# Shaping a minibinder for the UPF0235 protein AJ81_00340

The target is AJ81_00340, a UPF0235 protein from Thermotogaceae, or possibly one domain of it.

Target sequence: MARVRIKVNPGARHESIEVMGDGTIKVGVTAPAVEGKANDAVCELLAKRLSLRKSDVKIVAGKTSKLKQMELPLSLEEIYRRLNRPPESRVVK

Starting 92-residue minibinder: DEEEDEFERELFIAYFKYQGRRDLRRYLRRVARRRGRRVSERYLRRAERAFVREFERYVRYARRKGYSFKRLYREARRNLRRLLRRIYRRVQ

Modelled complex:
């Protein structure tokens, strides 16, 4: 399990994930800044991008804040590695 | 507070290692291309391992000297290119 710092930009025009210089993961979601909806969208987007189940992605701090902490069943290096790969154009093995 | 600073330090260390490995690969390919050559994936991975070892040694030094996260962050980022060149010379 690794803990990461997320900065959420709700109501964005496009979904986006960008890692900032200090390692904070900036996440843009189109869901509005209504509690629960933006959080759900962030978890879904990260689960998809990291190839995790949504149940494996948990906000552990800052649920009512744009600056959140999440726990993930990956090492920090693996998290950052997966976030650097291009958005998925899935080719089944 | 100290717990938050340690969390931020851990995140920065992990991301800086990732970013430095990526930038080192780009740098080595650029140098080789300028000389009309290509680099093997095996050579790149060896260079990345050397970078990680060097950076982790620097982190241990910084902790022993009592560097704040702010100082570690500034110095690591300011000197990234110089660090990459030093690693390049070591893996020659």
């Amino acid at each position: 399990m690794a803990r990461v710092r997320i900065k959420v930009n709700p109501g964005a025009r496009h979904e986006s994930i960008e890692v900032m210089g200090d390692g904070t993961i900036k996440v843009g979601v189109t869901a509005p800044a209504v509690e629960g909806k933006a959080n759900d969208a962030v978890c879904e987007l990260l689960a998809k991008r990291l190839s995790l189940r949504k149940s494996d992605v948990k906000i552990v701090a800052g649920k009512t804040s744009k600056l959140k902490q999440m726990e993930l069943p990956l090492s920090l290096e693996e998290i950052y590695r997966r976030l650097n790969r291009p958005p998925e154009s899935r080719v089944v093995k | 507070d100290e717990e938050e600073d340690e969390f931020e330090r851990e995140l920065f260390i992990a991301y800086f290692k990732y970013q430095g490995r990526r930038d080192l690969r780009r740098y080595l390919r650029r140098v080789a291309r300028r000389r009309g050559r290509r680099v093997s994936e095996r050579y790149l991975r060896r260079a990345e391992r050397a970078f990680v070892r060097e950076f982790e040694r620097y982190v241990r030094y910084a902790r022993r000297k009592g560097y704040s996260f702010k100082r570690l962050y500034r110095e690591a980022r300011r000197n990234l290119r110089r660090l990459l060149r030093r690693i390049y010379r070591r893996v020659q």

The target's site includes strand residues such as Arg3, Val4, Arg5, Val19, Gly23 and Gln69, a loop containing Gly21 and Asp22, and a helical surface formed by Leu76, Glu77, Tyr80, Arg81 and Asn84. The binder lays helix 1 across this site, while helix 3 meets the loop.

All structures and binding outcomes here are computational estimates, and none has been measured. Each step mutates the parent sequence, meaning the best binder so far, and is judged against it.

## Step 1: F12Y

Binder Phe12, in helix 1, grazes target Gly21 and Asp22. F12Y is predicted to leave the binder holding the target far less tightly. No reliable bound structure emerges, so contacts cannot explain the cost of the added hydroxyl.

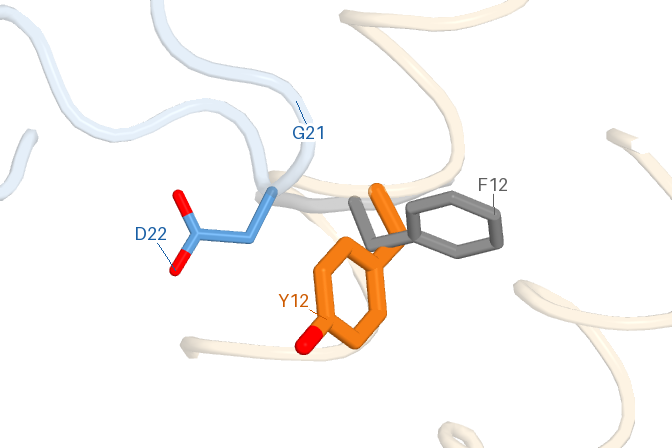
F12Y beside target Gly21 and Asp22, with the old side chain gray, the new one orange and target residues blue. Each close-up shows one of several predicted models, with close polar atoms joined by dashes; a bond that most other predictions lack is treated as absent in the text.

## Step 2: R77L

Binder Arg77, in helix 3, just reaches target Gly21. The R77L form is expected to grip less tightly. Its placement is uncertain, and so faint an original contact offers little explanation.

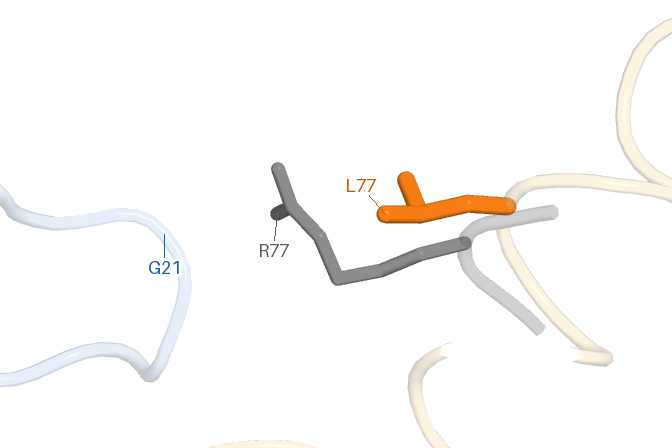
R77L near target Gly21.

## Step 3: A14G

Binder Ala14, in helix 1, rests against target Leu76 and Tyr80. The thing to know about A14G is that it weakens the predicted interaction. The complex cannot be modelled confidently, but glycine lacks alanine's methyl group and may also loosen the helix.

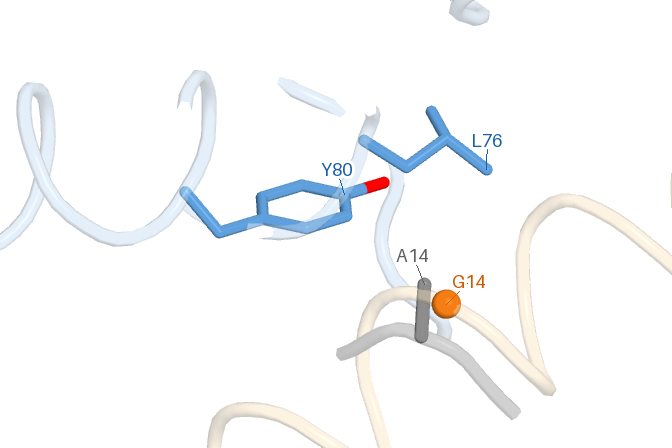
A14G with target Leu76 and Tyr80.

## Step 4: E8R and Y15F

In helix 1, binder Glu8 forms a salt bridge with target Arg5, while binder Tyr15 lies against target Val19, Gly21, Gly23 and Tyr80. Together, E8R and Y15F leave predicted binding far tighter, and this variant becomes the parent sequence.

Arg8 bridges to target Asp22 and lies along Arg5 despite their like charges. Phe15 keeps the tyrosine's partners, and binder Phe12 now settles against Asp22. The new charge pairing may anchor the loop, and phenylalanine may better suit a largely nonpolar patch, but this step cannot apportion the credit.

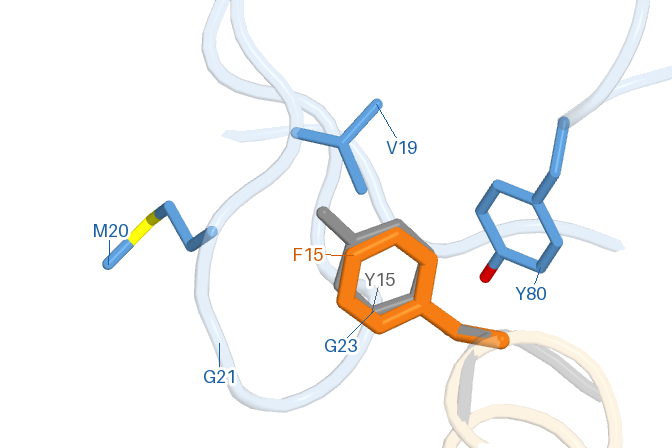
Y15F among target Val19, Met20, Gly21, Gly23 and Tyr80.

## Step 5: L11P and F15Y

Binder Leu11, in helix 1, contacts target Val4, Arg5 and Leu76, and binder Phe15 covers the patch around target Val19. The form carrying L11P and F15Y is modelled to grip less tightly.

Pro11 only brushes target Arg3, Asp22, Leu76 and Tyr80, whereas Tyr15 retains the phenylalanine's contacts. Proline plausibly costs packing and disturbs the helix, though the restored hydroxyl could contribute.

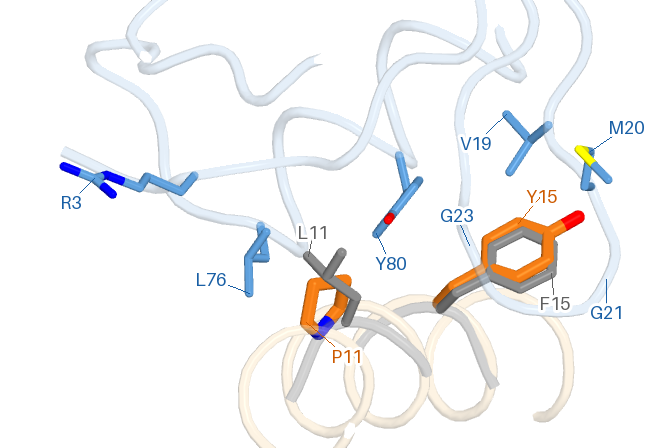
L11P and F15Y with target residues including Arg3, Val19, Leu76 and Tyr80.

## Step 6: A14S

A14S adds a hydroxyl to binder Ala14, which touches target Leu76 and Tyr80. The point about this mutation is that it leaves the predicted interaction about the same, so the parent sequence keeps alanine. Ser14 retains only the Leu76 contact, suggesting that a small side chain suffices even when polar.

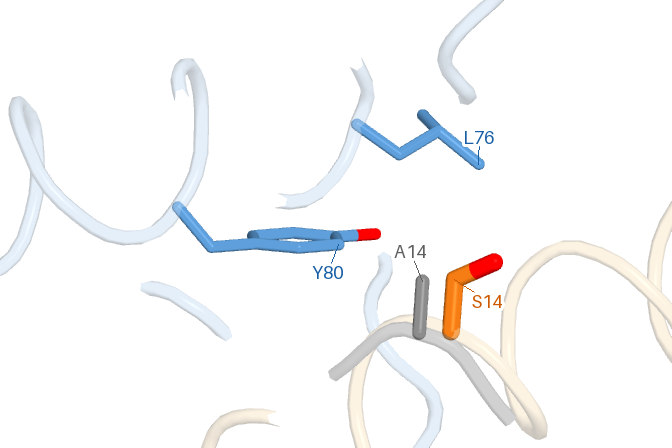
A14S with target Leu76 and Tyr80.

## Step 7: R8A

Binder Arg8 lies along target Arg5 and pairs with Asp22. R8A is expected to leave the binder less tightly bound. Ala8 scarcely reaches Arg5 and loses the salt bridge, suggesting that arginine's length and charge outweigh any repulsion from Arg5.

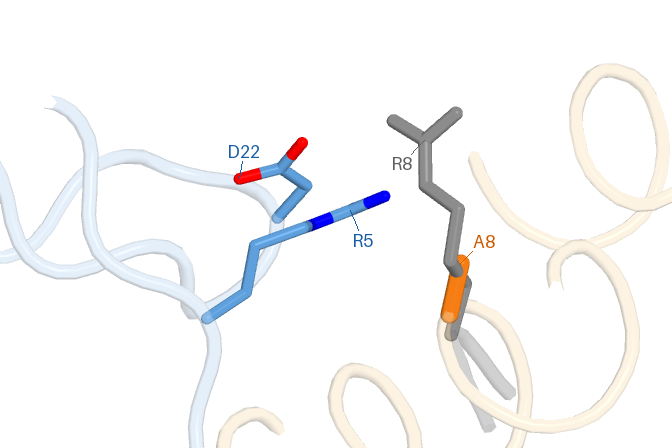
R8A with target Arg5 and Asp22.

## Step 8: F12Y

F12Y returns, now in a parent sequence whose Phe12 rests against target Asp22. This form grips less tightly in the prediction. Tyr12 still meets Asp22, so the contacts do not explain the loss.

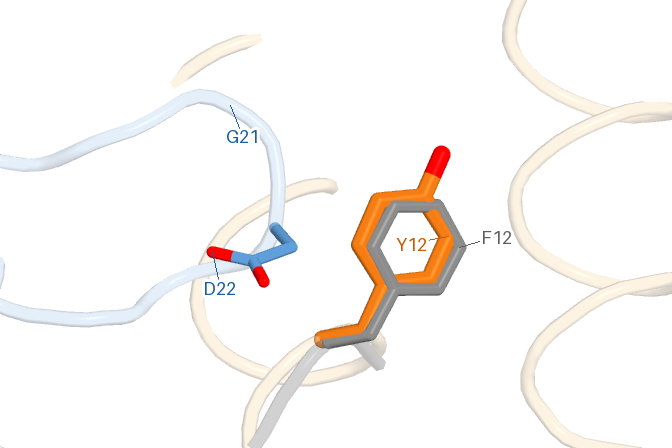
F12Y beside target Gly21 and Asp22.

## Step 9: L11F

L11F enlarges binder Leu11, which sits against target Val4, Arg5 and Leu76. What matters is that it greatly weakens the computed interaction.

Phe11 keeps those partners and adds target Gly23 and Tyr80. Elsewhere, binder Glu4, Phe15 and Tyr18 gain contacts with target Gln69, Asp22 and Glu77, respectively, while binder Ala14, Phe15 and Tyr18 lose theirs with target Leu76, Gly21 and Arg81. The bulky ring may wedge the helix into a poorer fit.

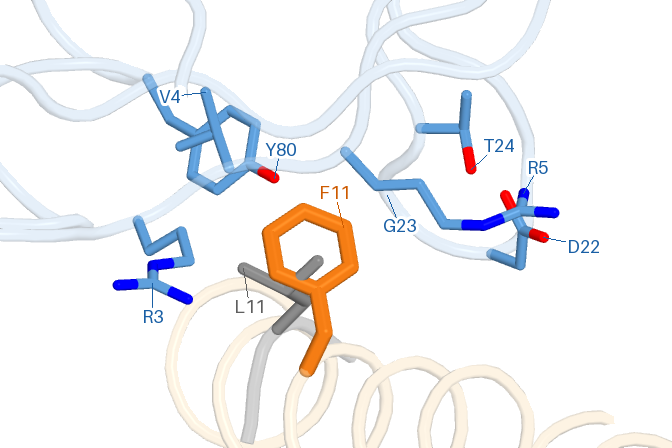
L11F with target residues including Val4, Arg5, Gly23 and Tyr80.

## Step 10: F12R

F12R puts a positive charge where binder Phe12 meets target Asp22. It is predicted to leave the binder far less tightly bound. No dependable complex emerges, but the result suggests that the ring's fit matters more here than a possible charge pair.

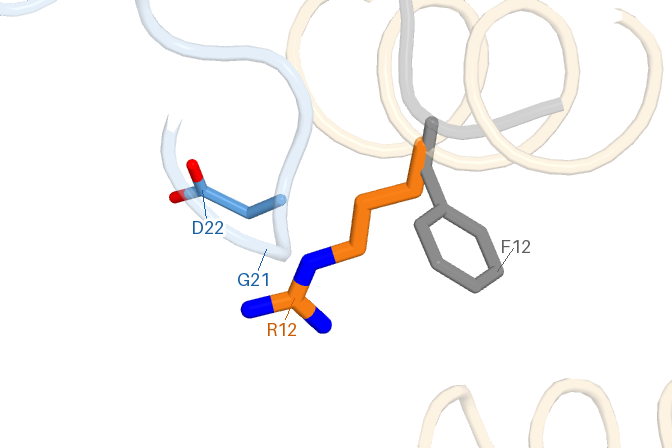
F12R beside target Gly21 and Asp22.

## Step 11: F15I and R22W

Binder Phe15 contacts target Val19, Gly21, Gly23 and Tyr80. Farther along helix 1, binder Arg22 touches and hydrogen-bonds to target Asn84. The form with F15I and R22W is expected to grip far less tightly.

Its position on the target is uncertain. Losing either the aromatic packing or arginine's hydrogen bond could be responsible.

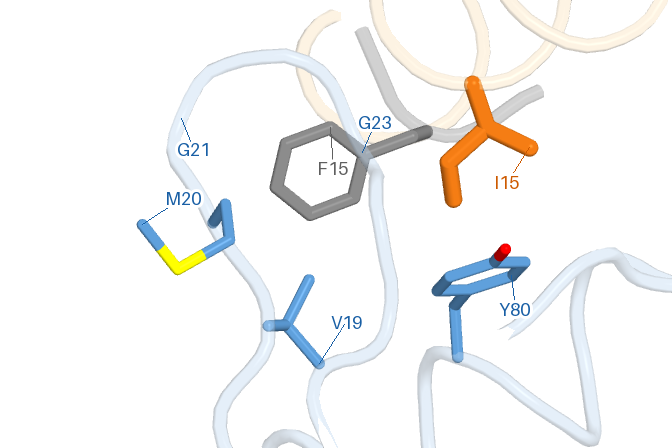
F15I among target Val19, Met20, Gly21, Gly23 and Tyr80.

## Step 12: R8W

R8W replaces binder Arg8, the partner of target Arg5 and Asp22, with a large aromatic residue. The thing to know is that it sharply weakens the predicted interaction. The new contacts are uncertain, but tryptophan cannot form the salt bridge and may be too bulky.

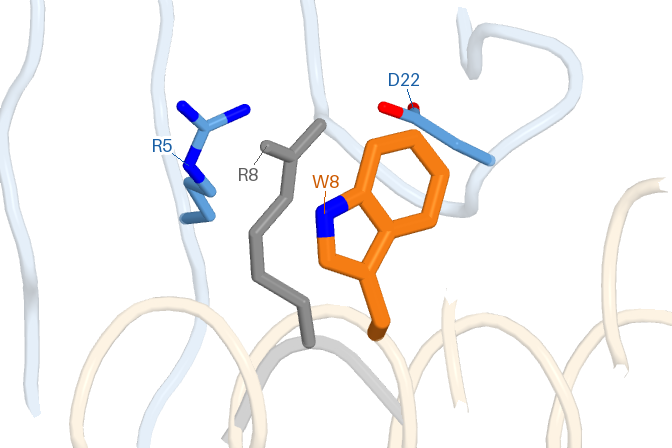
R8W, laid onto the earlier design's pose, with target Arg5 and Asp22.

## Step 13: R8N

R8N puts a short, neutral amide where binder Arg8 spans target Arg5 and Asp22. By prediction, it leaves the binder less tightly bound. Asn8 hydrogen-bonds to Arg5, which apparently does not compensate for losing the bridge to Asp22.

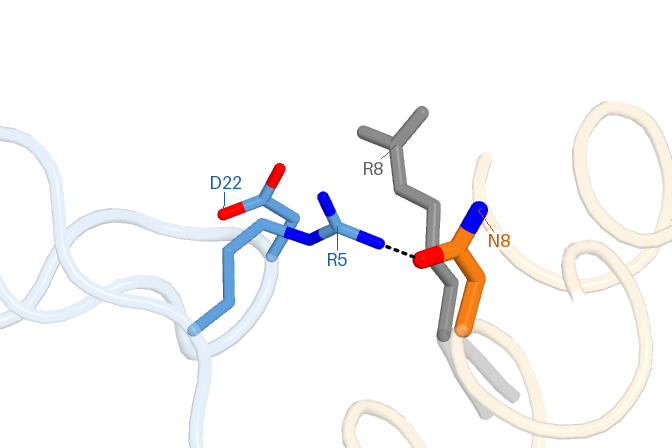
R8N with target Arg5 and Asp22.

## Step 14: L11Q

Binder Leu11 offers a nonpolar surface to target Val4, Arg5 and Leu76. The L11Q form is modelled to grip more tightly and becomes the parent sequence.

Gln11 lies against target Val4, Arg5 and Gly23, hydrogen-bonding to Tyr80 and to the backbone of Arg5 and Gly23. Its slender side chain probably satisfies polar groups that leucine and phenylalanine can only cover.

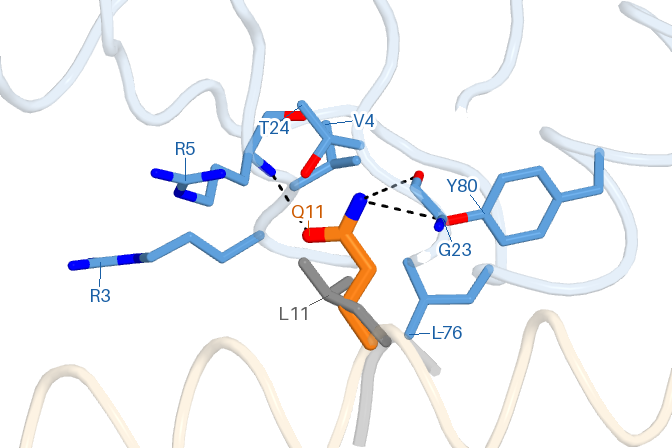
L11Q with target residues including Val4, Arg5, Gly23, Leu76 and Tyr80.

## Step 15: F12V and Y73D

Binder Phe12 contacts target Asp22, and binder Tyr73, in helix 3, covers target Gly21 and Asp22. The point about F12V with Y73D is that the pair greatly weakens the predicted interaction.

Val12 only skims Asp22, and Asp73 makes no consistent target contact. Binder Arg8 also loses its salt bridge, and binder Phe15 parts from target Gly21. Removing both rings probably leaves the loop unsupported, and the added negative charge may repel Asp22.

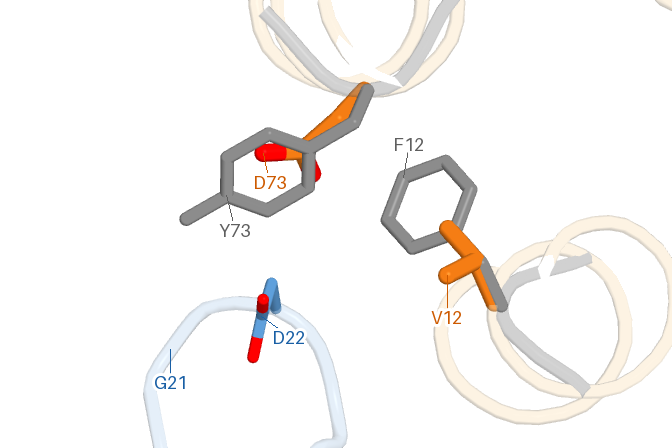
F12V and Y73D beside target Gly21 and Asp22.

## Step 16: F7E

Binder Phe7, in helix 1, lies across target Arg3, Val4, Arg5 and Gln69. F7E is expected to leave the binder less tightly bound. Glu7 makes only a hydrogen bond to Gln69, suggesting that broad packing serves this position better than a charge opposite to the nearby arginines.

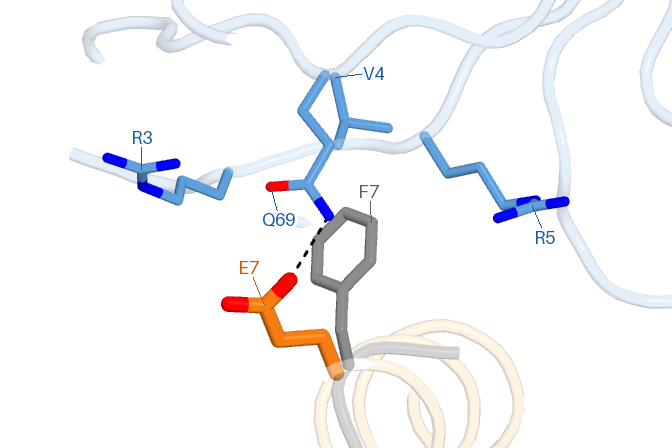
F7E with target Arg3, Val4, Arg5 and Gln69.

## Step 17: E10T

In the parent sequence, binder Glu10 of helix 1 only grazes target Leu76. The E10T form is predicted to grip more tightly and is carried forward. Thr10 touches Leu76 just as lightly, so contacts do not explain the gain, though removing a charge beside a nonpolar residue may help.

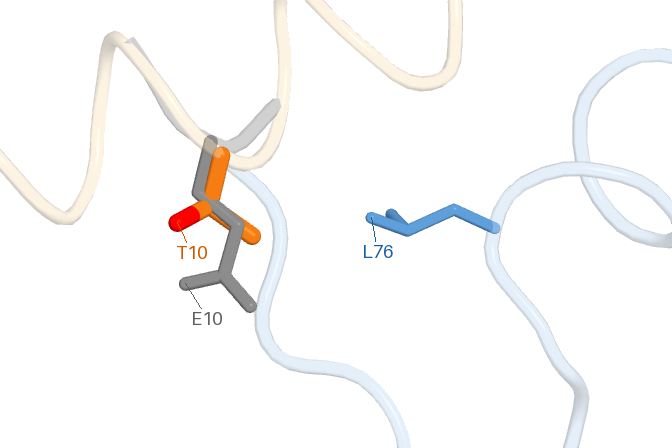
E10T near target Leu76.

## The resulting binder

The best design carries E8R, E10T, L11Q and Y15F, and its predicted binding is far better than that of the starting binder, with a confidently modelled interface.

Final sequence: DEEEDEFRRTQFIAFFKYQGRRDLRRYLRRVARRRGRRVSERYLRRAERAFVREFERYVRYARRKGYSFKRLYREARRNLRRLLRRIYRRVQ

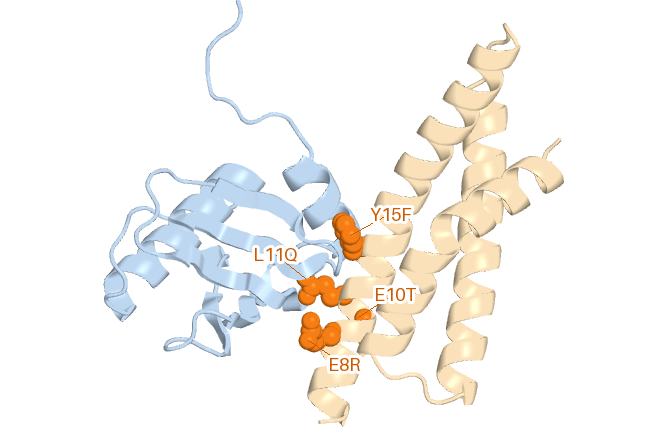
The final complex, with the target pale blue, the binder pale orange and side chains that differ from the start as orange spheres.

## What this target wants

The predictions favor aromatic packing combined with well-placed polar groups along helix 1. Binder Phe7 covers the target's strand surface, and binder Phe15 covers the patch around target Val19 and Tyr80. Binder position 8 favors a long, positive side chain that reaches target Asp22, and position 11 a glutamine that hydrogen-bonds to the target's backbone and Tyr80. Threonine is preferred to glutamate at position 10, and alanine or serine suits position 14.

Binder Phe12, Phe69 and Tyr73 gather around target Asp22. Binder Glu4 and Arg21 form salt bridges with target Arg5 and Glu77, respectively, and binder Tyr18 and Arg22 hydrogen-bond to target Asn84, though none of these four is mutated alone.

On the binder, the predictions discourage glutamate at 7, replacing arginine at 8, phenylalanine at 11, tyrosine or arginine at 12, glycine at 14 and leucine at 77. On the less direct evidence of paired mutations, they also disfavor proline at 11 and removing the rings at 15 and 73.